# Interface edits in a nanobody designed against an Actinomycetes DUF2493 domain-containing protein

Target sequence (possibly a single domain of the protein): MPNVIARRADEEGPVKAASRLRPSHVLLVTGARSWNNEAYMRASFRDTWQAWGPSNVTHPLLLSGHCPADRLGRGADAMAEKLWELAGFEVFPVPADWKAHGRRAGFVRNQQMVDVVVSLRARGSVVRCLAYLDLCRKPACFQRANEQLMPQLAGHFSHGTVDCRAAAVRAGLETLDVVSPSLVPV

Starting nanobody (VHH) sequence: EVQLVESGGGVVQPGRSLRLSCAASGFTLSNYGMHWVRQAPGKGLEWIGNIGMRGKARYNPSLKSLVTISRDDSTNTLYLQMNSLRAEDTAIYYCARIDLDDPFGDFDPSRFASWGKGTLVTVSS

Predicted structure:
């Protein structure tokens, strides 16, 4: 089985693959698989673009976990990739390798994404992480989100989003939360 | 000076194919998202699709099987290939460049920064 072992040993990781890109600005997106609030995502993208200064952005790059939309078309990764590509900008997808890592694949992928962004920042890119958080639709959960995110609220967000957000914060990346109120009246 | 010039329109029989061109000058085409839109007589603008900086195309779902967008970076030219044309495809076809001051606004063809003059396609027997 030398070809299988050799290919795994020779396969480049996402940090090295991304090193061929010289993006001026990098947006890391992590978010709920249930995210469906396109207006809030557009607003957060617009705010980021304005904060970067449109004339300064010569090569915008989106990093995404490449999680596909669900049957209802929901999901932060797929929505972000759509909006970024409609603007004509480049996406660098970092999908989880479930075959190699099983149930830990999402966590490994999250750290890989953060490592890519840290490497690009070290090479001069301006970076930002946006975390798209869906709050529980019950009034008590909405009230806690308004006060401040707490560890006990982590059960109302996807584990992958909370993990990626925490990894980005530990790495010192500018990380902003985008919290969507329920579309159902509270 | 940013300019976009569409060409390749004309009268074509139903069921035939047609390729439209958009010659760009004053900017490098591959540095922008570029779009094709059309306007049928008495109708509003309809988005056909776009092509991004890296050459990935996206399409209006209702037209996806009928159209292909491509570009030639060496000639700075954008293309729209249309197949199996129908009378309802009669329209003025425009190419358009994304507005880099606000690239993430709601999708609305009226928000594109630059337009060509258009090229008329008439699908008629």
């Amino acid at each position: 089985m030398p070809n299988v072992i050799a290919r795994r040993a020779d396969e480049e990781g996402p940090v090295k693959a991304a090193s061929r890109l010289r993006p001026s600005h990098v947006l890391l997106v992590t978010g709920a698989r249930s995210w469906n609030n396109e207006a809030y995502m557009r607003a957060s993208f617009r705010d980021t673009w304005q904060a970067w200064g449109p004339s300064n952005v010569t090569h915008p790059l989106l990093l995404s976990g490449h999680c596909p939309a669900d049957r209802l078309g929901r999901g932060a990764d797929a929505m972000a990739e759509k909006l970024w590509e409609l603007a004509g900008f480049e996406v660098f997808p970092v999908p989880a390798d479930w075959k190699a890592h099983g149930r830990r694949a999402g966590f490994v992928r999250n750290q890989q994404m953060v490592d890519v962004v840290v490497s690009l920042r070290a090479r001069g890119s301006v970076v930002r992480c946006l975390a798209y958080l869906d709050l529980c639709r019950k009034p008590a959960c909405f009230q806690r989100a308004n006060e401040q995110l707490m560890p006990q609220l982590a059960g109302h967000f996807s584990h992958g989003t909370v993990d990626c957000r925490a990894a980005a914060v530990r790495a010192g990346l500018e990380t902003l939360d985008v919290v969507s109120p329920s579309l159902v009246p509270v | 000076e940013v300019q976009l010039v569409e060409s390749g329109g004309g009268v074509v029989q139903p069921g035939r194919s047609l390729r439209l061109s958009c010659a760009a000058s004053g900017f490098t085409l591959s540095n922008y998202g570029m779009h094709w839109v059309r306007q049928a007589p008495g109708k509003g603008l309809e988005w056909i699709g776009n092509i991004g900086m890296r050459g990935k195309a996206r399409y209006n779902p209702s037209l996806k099987s009928l159209v292909t967008i491509s570009r030639d970076d060496s000639t700075n030219t954008l293309y729209l290939q249309m197949n199996s044309l129908r009378a309802e495809d009669t329209a003025i076809y425009y190419c358009a460049r994304i507005d880099l001051d606000d690239p993430f606004g709601d999708f609305d063809p009226s928000r594109f920064a630059s337009w060509g003059k258009g090229t008329l396609v008439t699908v008629s027997s």

The site on the DUF2493 protein comprised two helical stretches, one bearing Arg42, Phe45, Arg46, Trp49 and Gln50, the other Leu83 to Ala87. The latter led through a loop at Gly88 and Phe89 to a strand at Glu90. The nanobody's CDR2 lay along target residues Glu85 to Glu90, while CDR3 reached both helices. Numbering is sequential along each chain and follows no antibody scheme.

All structures and effects on binding described here were computed, and none was measured. Each candidate was compared with its parent, the best design at that point.

## The CDR3 tip and CDR2

The first candidate, p.Pro103Val + p.Phe104Glu, altered the tip of CDR3. Pro103 had rested against target Trp49 and Phe89. Phe104 had sat among target Phe45, Trp49, Trp84, Ala87 and Phe89, its backbone hydrogen-bonded to Arg42. For this pair, predicted binding was far lower, and the parent was kept. No reliable binding geometry emerged. Burying a carboxylate among aromatic rings is probably costly, but the two effects were not separated.

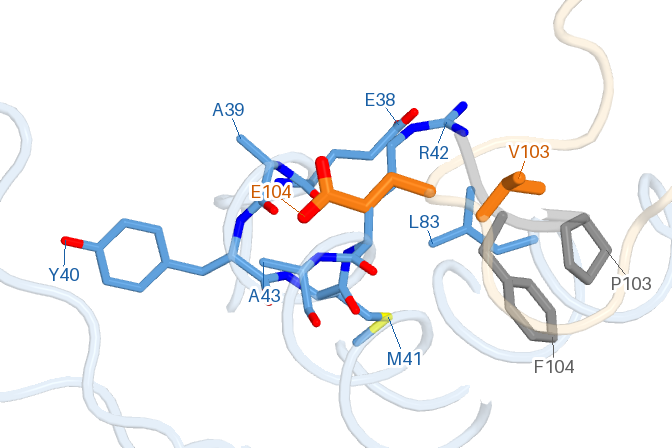
The p.Pro103Val + p.Phe104Glu variant laid onto the parent's pose near target Glu38 to Ala43 and Leu83, with old side chains gray, new ones orange and target residues blue. Throughout, dashed lines are the polar contacts of just the one model drawn; the discussion ignores those that don't recur across predictions.

The edit p.Gly52Phe placed a ring at a CDR2 position that had only grazed target Gly88. Upon this edit, the complex was predicted to form less readily, and the edit was dropped. Phe52 contacted target Gly88, Phe89 and Glu90, but binder Lys56 lost its salt bridge to Glu85, and binder Arg54 and Arg58 lost their packing against Glu90 and Lys82, respectively. The added bulk may have displaced the loop.

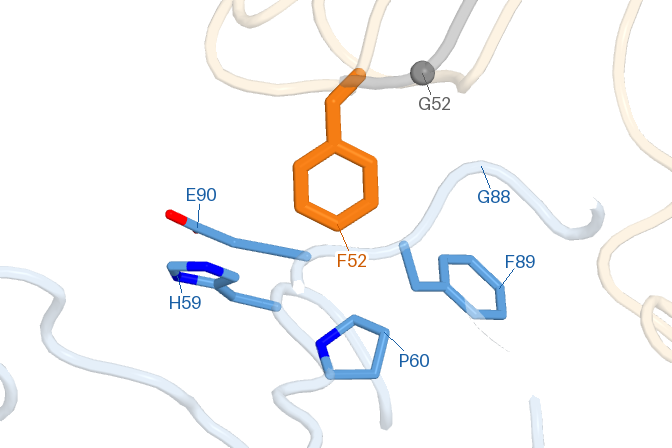
The edit p.Gly52Phe beside target His59, Pro60, Gly88, Phe89 and Glu90.

In p.Asp101Phe + p.Pro103Val, the proline beside target Trp49 and Phe89 was replaced together with Asp101, whose backbone had hydrogen-bonded to target Gln50. In silico, affinity declined sharply relative to the parent, which was retained. The variant could not be placed with confidence. Loss of the proline's rigidity was a possible cause, though neither edit was isolated.

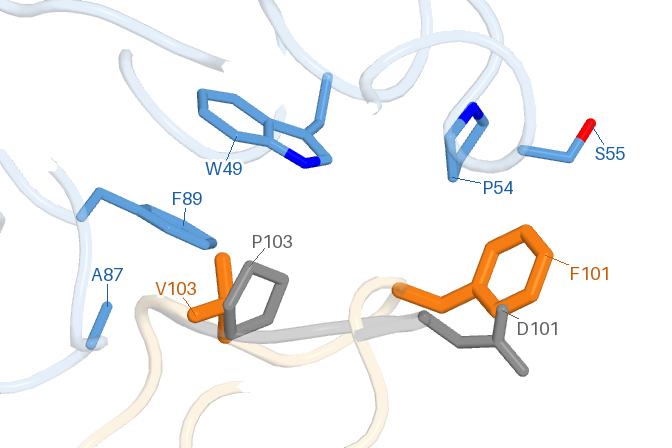
The edits p.Asp101Phe + p.Pro103Val with target Trp49, Pro54, Ser55, Ala87 and Phe89.

The edit p.Asn50Arg lengthened a CDR2 residue that had hydrogen-bonded to the target backbone at Glu85 and Leu86. Computed binding was much lower, and Asn50 stayed. The arginine only brushed target Ala87 and Gly88, while binder His35 lost its hydrogen bond to Leu86 and binder Arg58 its packing against Lys82. A long, charged side chain probably fitted poorly so close to the target's main chain.

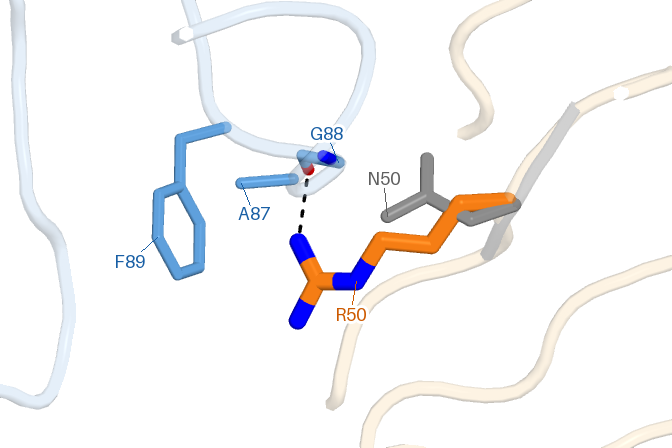
The edit p.Asn50Arg near target Ala87, Gly88 and Phe89, with the parent laid onto the new pose.

With p.Phe104Ile, the CDR3 ring in the target's aromatic pocket gave way to a branched aliphatic group. The modelled complex formed far less readily, and the parent stood. No dependable pose was found. Hydrophobicity alone appeared insufficient, perhaps because isoleucine lacks the size and flat face of a phenyl ring.

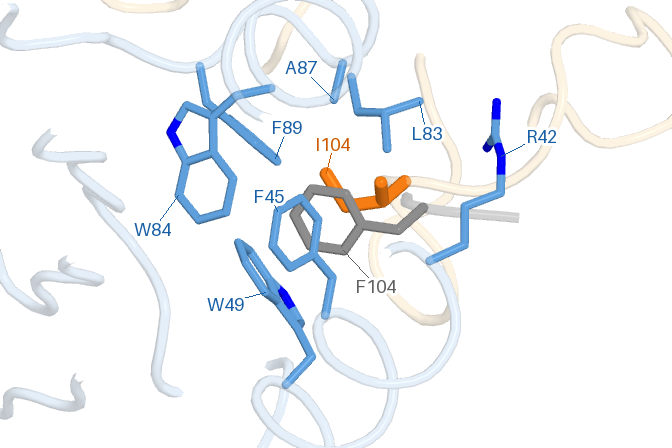
The edit p.Phe104Ile among target Arg42, Phe45, Trp49, Trp84, Ala87 and Phe89.

## The CDR3 flanks and the helix end at target Glu85 to Ala87

The edit p.Phe107Val shortened a CDR3 residue in marginal contact with target Arg42. In silico, affinity was on par with the parent, which was kept. Val107 made no persistent target contact, suggesting that the ring had contributed little in this background.

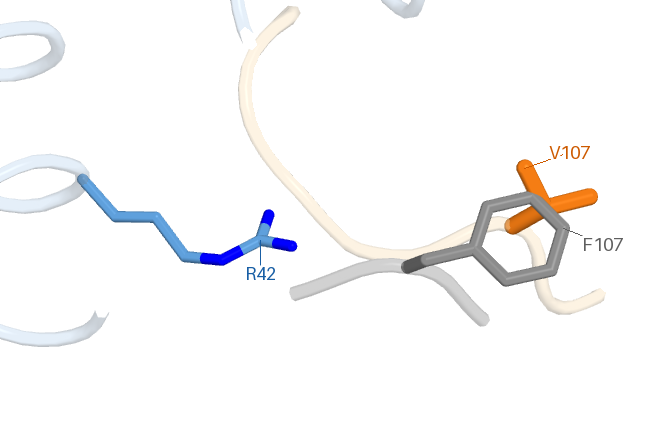
The edit p.Phe107Val near target Arg42.

The candidate p.Asn50His revisited the CDR2 hydrogen bonds to the backbone of target Glu85 and Leu86. Predicted binding was lower, and the edit was discarded. His50 lay against both residues but hydrogen-bonded only to Glu85. As with arginine, a larger side chain seemed to suit this space less well than asparagine.

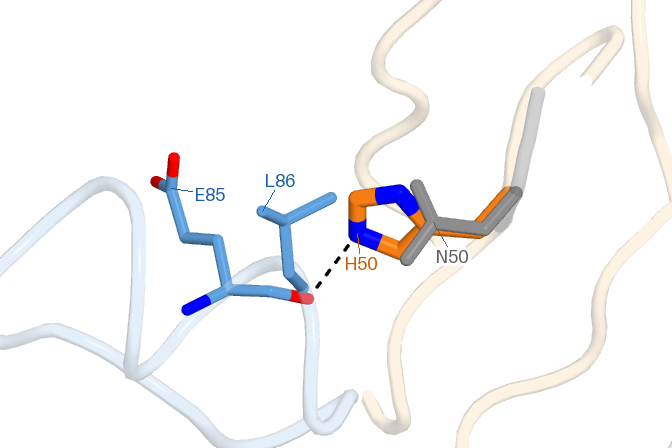
The edit p.Asn50His beside target Glu85 and Leu86.

The edit p.Arg58Ile removed a CDR2 arginine that had lain against target Lys82 and Glu85 and formed a salt bridge with the latter. Upon this edit, the complex was predicted to form more readily, and the candidate became the parent. Ile58 packed against target Glu85 and Leu86. Compact nonpolar contact, perhaps with less repulsion from Lys82, may have outweighed the lost salt bridge, especially as binder Lys56 still paired with Glu85.

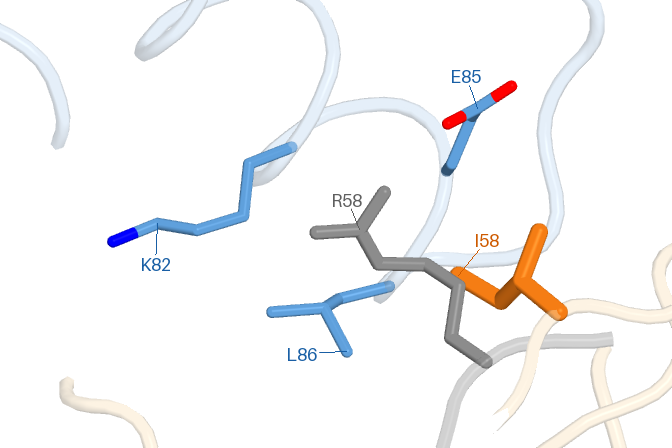
The edit p.Arg58Ile with target Lys82, Glu85 and Leu86.

At the base of CDR3, p.Ile98Tyr enlarged a residue that had rested on target Ala87. Computed affinity fell far below that of the parent, and the edit was rejected. Tyr98 lost that contact and only skimmed target Leu86, probably because the ring was too large for the space.

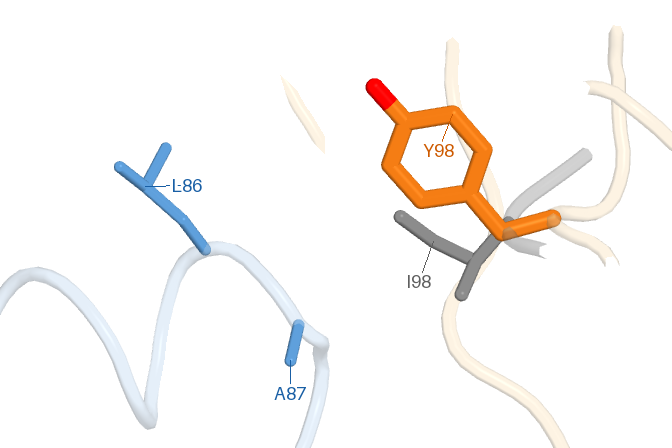
The edit p.Ile98Tyr near target Leu86 and Ala87.

## The aromatic pocket and its surroundings

The pair p.Asn50Tyr + p.Phe104Tyr changed both the CDR2 partner of the target's Glu85 and Leu86 backbone and the CDR3 occupant of the pocket. Predicted binding was far lower, and neither edit was kept. The pose was too uncertain to assign contacts. Crowding at position 50, a buried hydroxyl at position 104, or both could have been responsible.

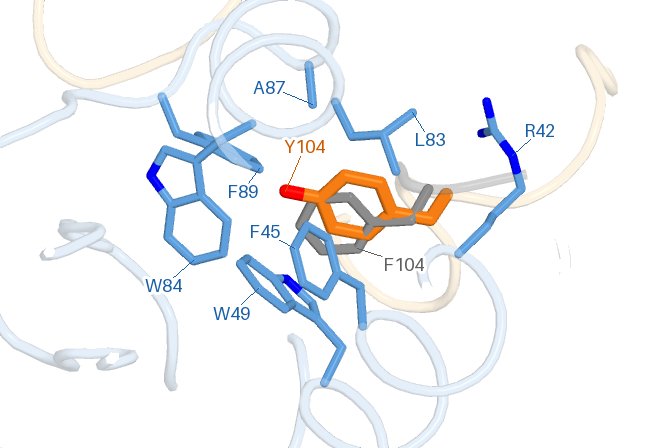
The edit p.Phe104Tyr among target Arg42, Phe45, Trp49, Trp84, Ala87 and Phe89.

The edit p.Pro103Arg replaced only the proline lying against target Trp49 and Phe89. The modelled complex formed much less readily, leaving the parent in place. No trustworthy arrangement was obtained. Proline restrains a loop and stacks well on aromatic rings, and flexible arginine probably could not reproduce that fit.

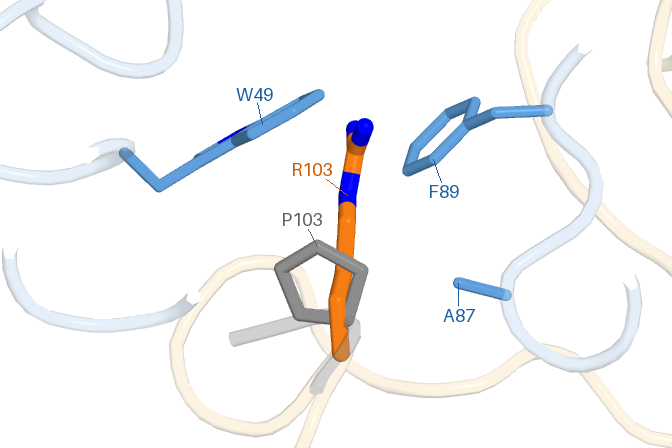
The edit p.Pro103Arg with target Trp49, Ala87 and Phe89.

In p.Ile58Tyr + p.Ile98Leu, the first isoleucine had contacted target Glu85 and Leu86, and the second Ala87. In silico, affinity declined relative to the parent, which was retained. Tyr58 kept only the Glu85 contact, while Leu98 still met Ala87. A poorer shape match at either position could explain the result.

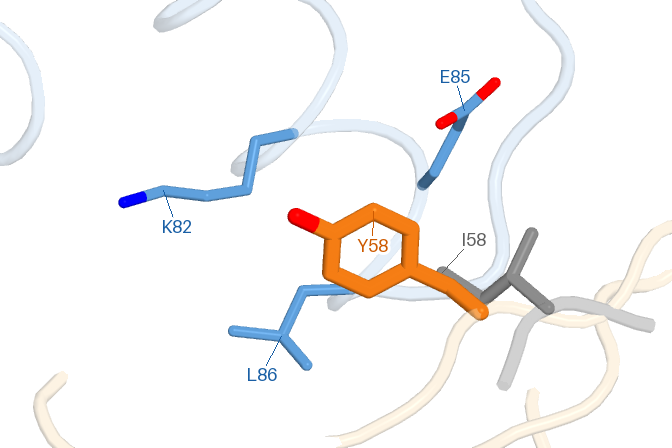
The edit p.Ile58Tyr beside target Lys82, Glu85 and Leu86.

The candidate p.Gly105Ala + p.Arg111Phe altered two CDR3 residues. The Gly105 backbone had hydrogen-bonded to target Arg42, whereas Arg111 had made no lasting target contact. For this pair, predicted binding was higher, and both edits were carried forward. Ala105 preserved the hydrogen bond, and Phe111 lightly touched target Leu86 and Ala87. Alanine may have stiffened the loop and phenylalanine may have extended its nonpolar surface, but neither could be credited alone.

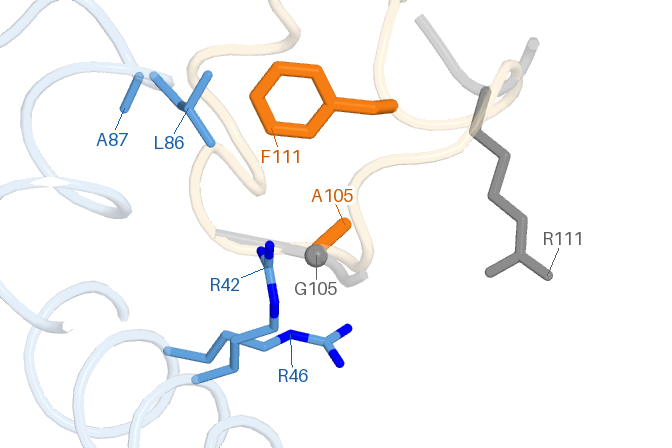
The edits p.Gly105Ala + p.Arg111Phe with target Arg42, Arg46, Leu86 and Ala87.

## Contacts along target Leu86 to Glu90

The edit p.Ile98Val trimmed a CDR3 side chain that, in this parent, had contacted target Ala87 and Phe89. The complex was predicted to form more readily, and this candidate became the parent. Val98 retained only the Ala87 contact, and binder Asn50 lost its hydrogen bond to target Leu86. These losses did not explain the gain, although a smaller residue may have eased crowding.

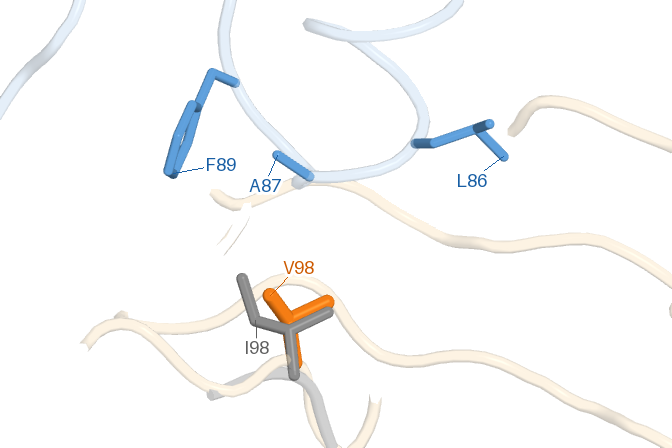
The edit p.Ile98Val near target Leu86, Ala87 and Phe89.

The edit p.Phe107Ile removed a CDR3 ring that by now lay against target Leu86. In silico, affinity declined, and Phe107 was kept. Ile107 still met Leu86, and binder Asn50 and Ile58 regained their contacts with it. However, binder Val98 lost its packing against target Ala87, and binder Asp106 approached the like-charged target Glu38. The ring may have helped position CDR3 in this parent, although valine had been tolerated in the starting design.

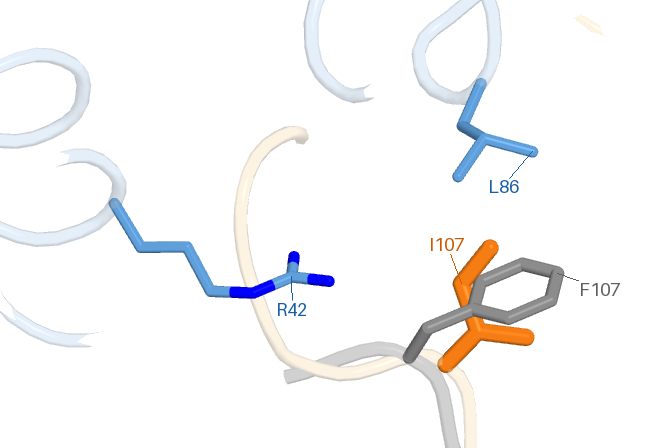
The edit p.Phe107Ile with target Arg42 and Leu86.

In CDR2, p.Arg54His replaced an arginine that had contacted target His59 and Glu90, forming a salt bridge with Glu90. Predicted binding held about steady, and the parent was unchanged. His54 kept only the packing against Glu90, while binder Asn50 recovered its hydrogen bond to target Leu86. Either the salt bridge contributed little or the recovered bond offset its loss.

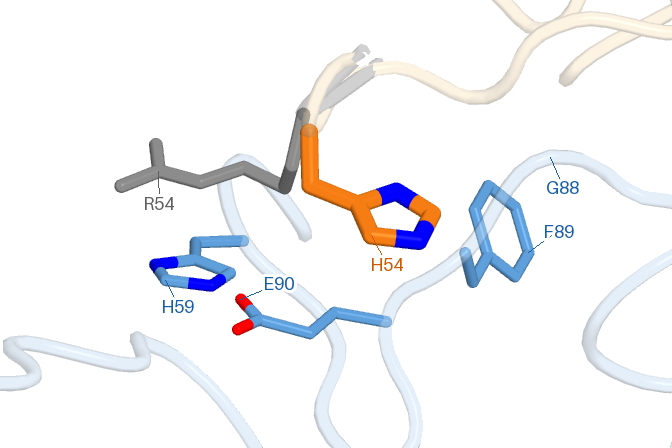
The edit p.Arg54His beside target His59, Gly88, Phe89 and Glu90.

The edit p.Pro103His put an imidazole where proline had met target Trp49 and Phe89. Upon this edit, the modelled complex formed far less readily, and the proline stayed. No credible pose emerged, again consistent with a need for proline's compact shape and backbone constraint.

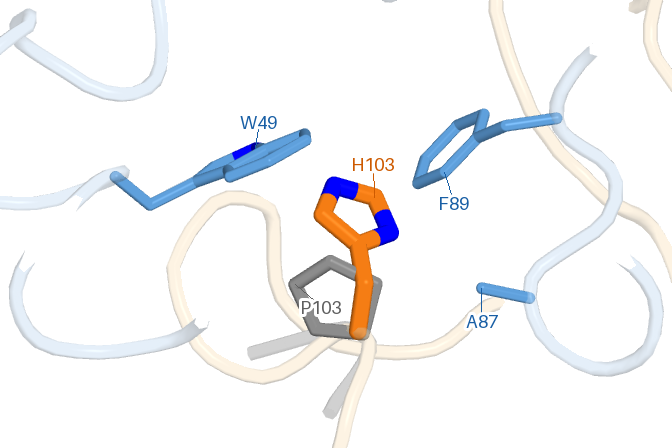
The edit p.Pro103His with target Trp49, Ala87 and Phe89.

## The whole interface

The best design carried p.Arg58Ile + p.Ile98Val + p.Gly105Ala + p.Arg111Phe. Its predicted binding was far better than that of the starting nanobody, and its interface was modelled with confidence.

Final nanobody sequence: EVQLVESGGGVVQPGRSLRLSCAASGFTLSNYGMHWVRQAPGKGLEWIGNIGMRGKAIYNPSLKSLVTISRDDSTNTLYLQMNSLRAEDTAIYYCARVDLDDPFADFDPSFFASWGKGTLVTVSS

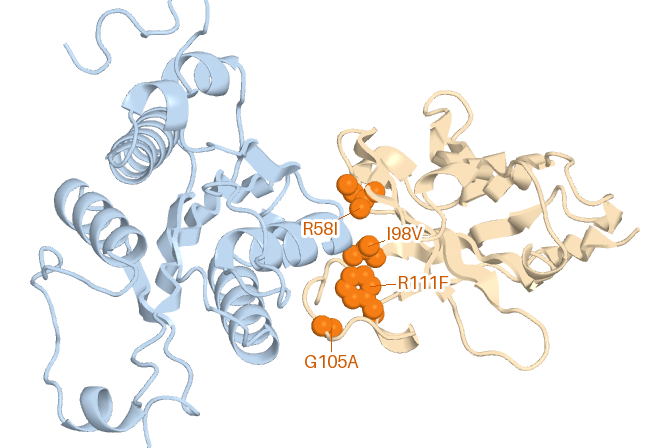
The final complex, with the target pale blue, the nanobody pale orange and side chains that differ from the start as orange spheres.

The predictions favored a binder with Phe104 in the target's aromatic pocket and Pro103 against target Trp49 and Phe89. Every candidate that altered either lost a reliable pose. Around this core, the best design retained backbone hydrogen bonds from CDR3 to target Arg42, Trp49 and Gln50, and from binder Met53 to target Gly88. Binder Asp102, Lys56 and Arg54 formed salt bridges with target Arg46, Glu85 and Glu90, respectively, although the last appeared replaceable.

Against target Glu85 to Ala87, the predictions favored compact binder side chains: polar asparagine at 50, isoleucine at 58 and valine at 98. They also favored Ala105 with Phe111, tested only together, and phenylalanine at 107 once it lay against target Leu86. They argued against added bulk at binder positions 50, 52 and 98, even where it brought new contacts, and against replacing the proline and phenylalanine at the CDR3 tip.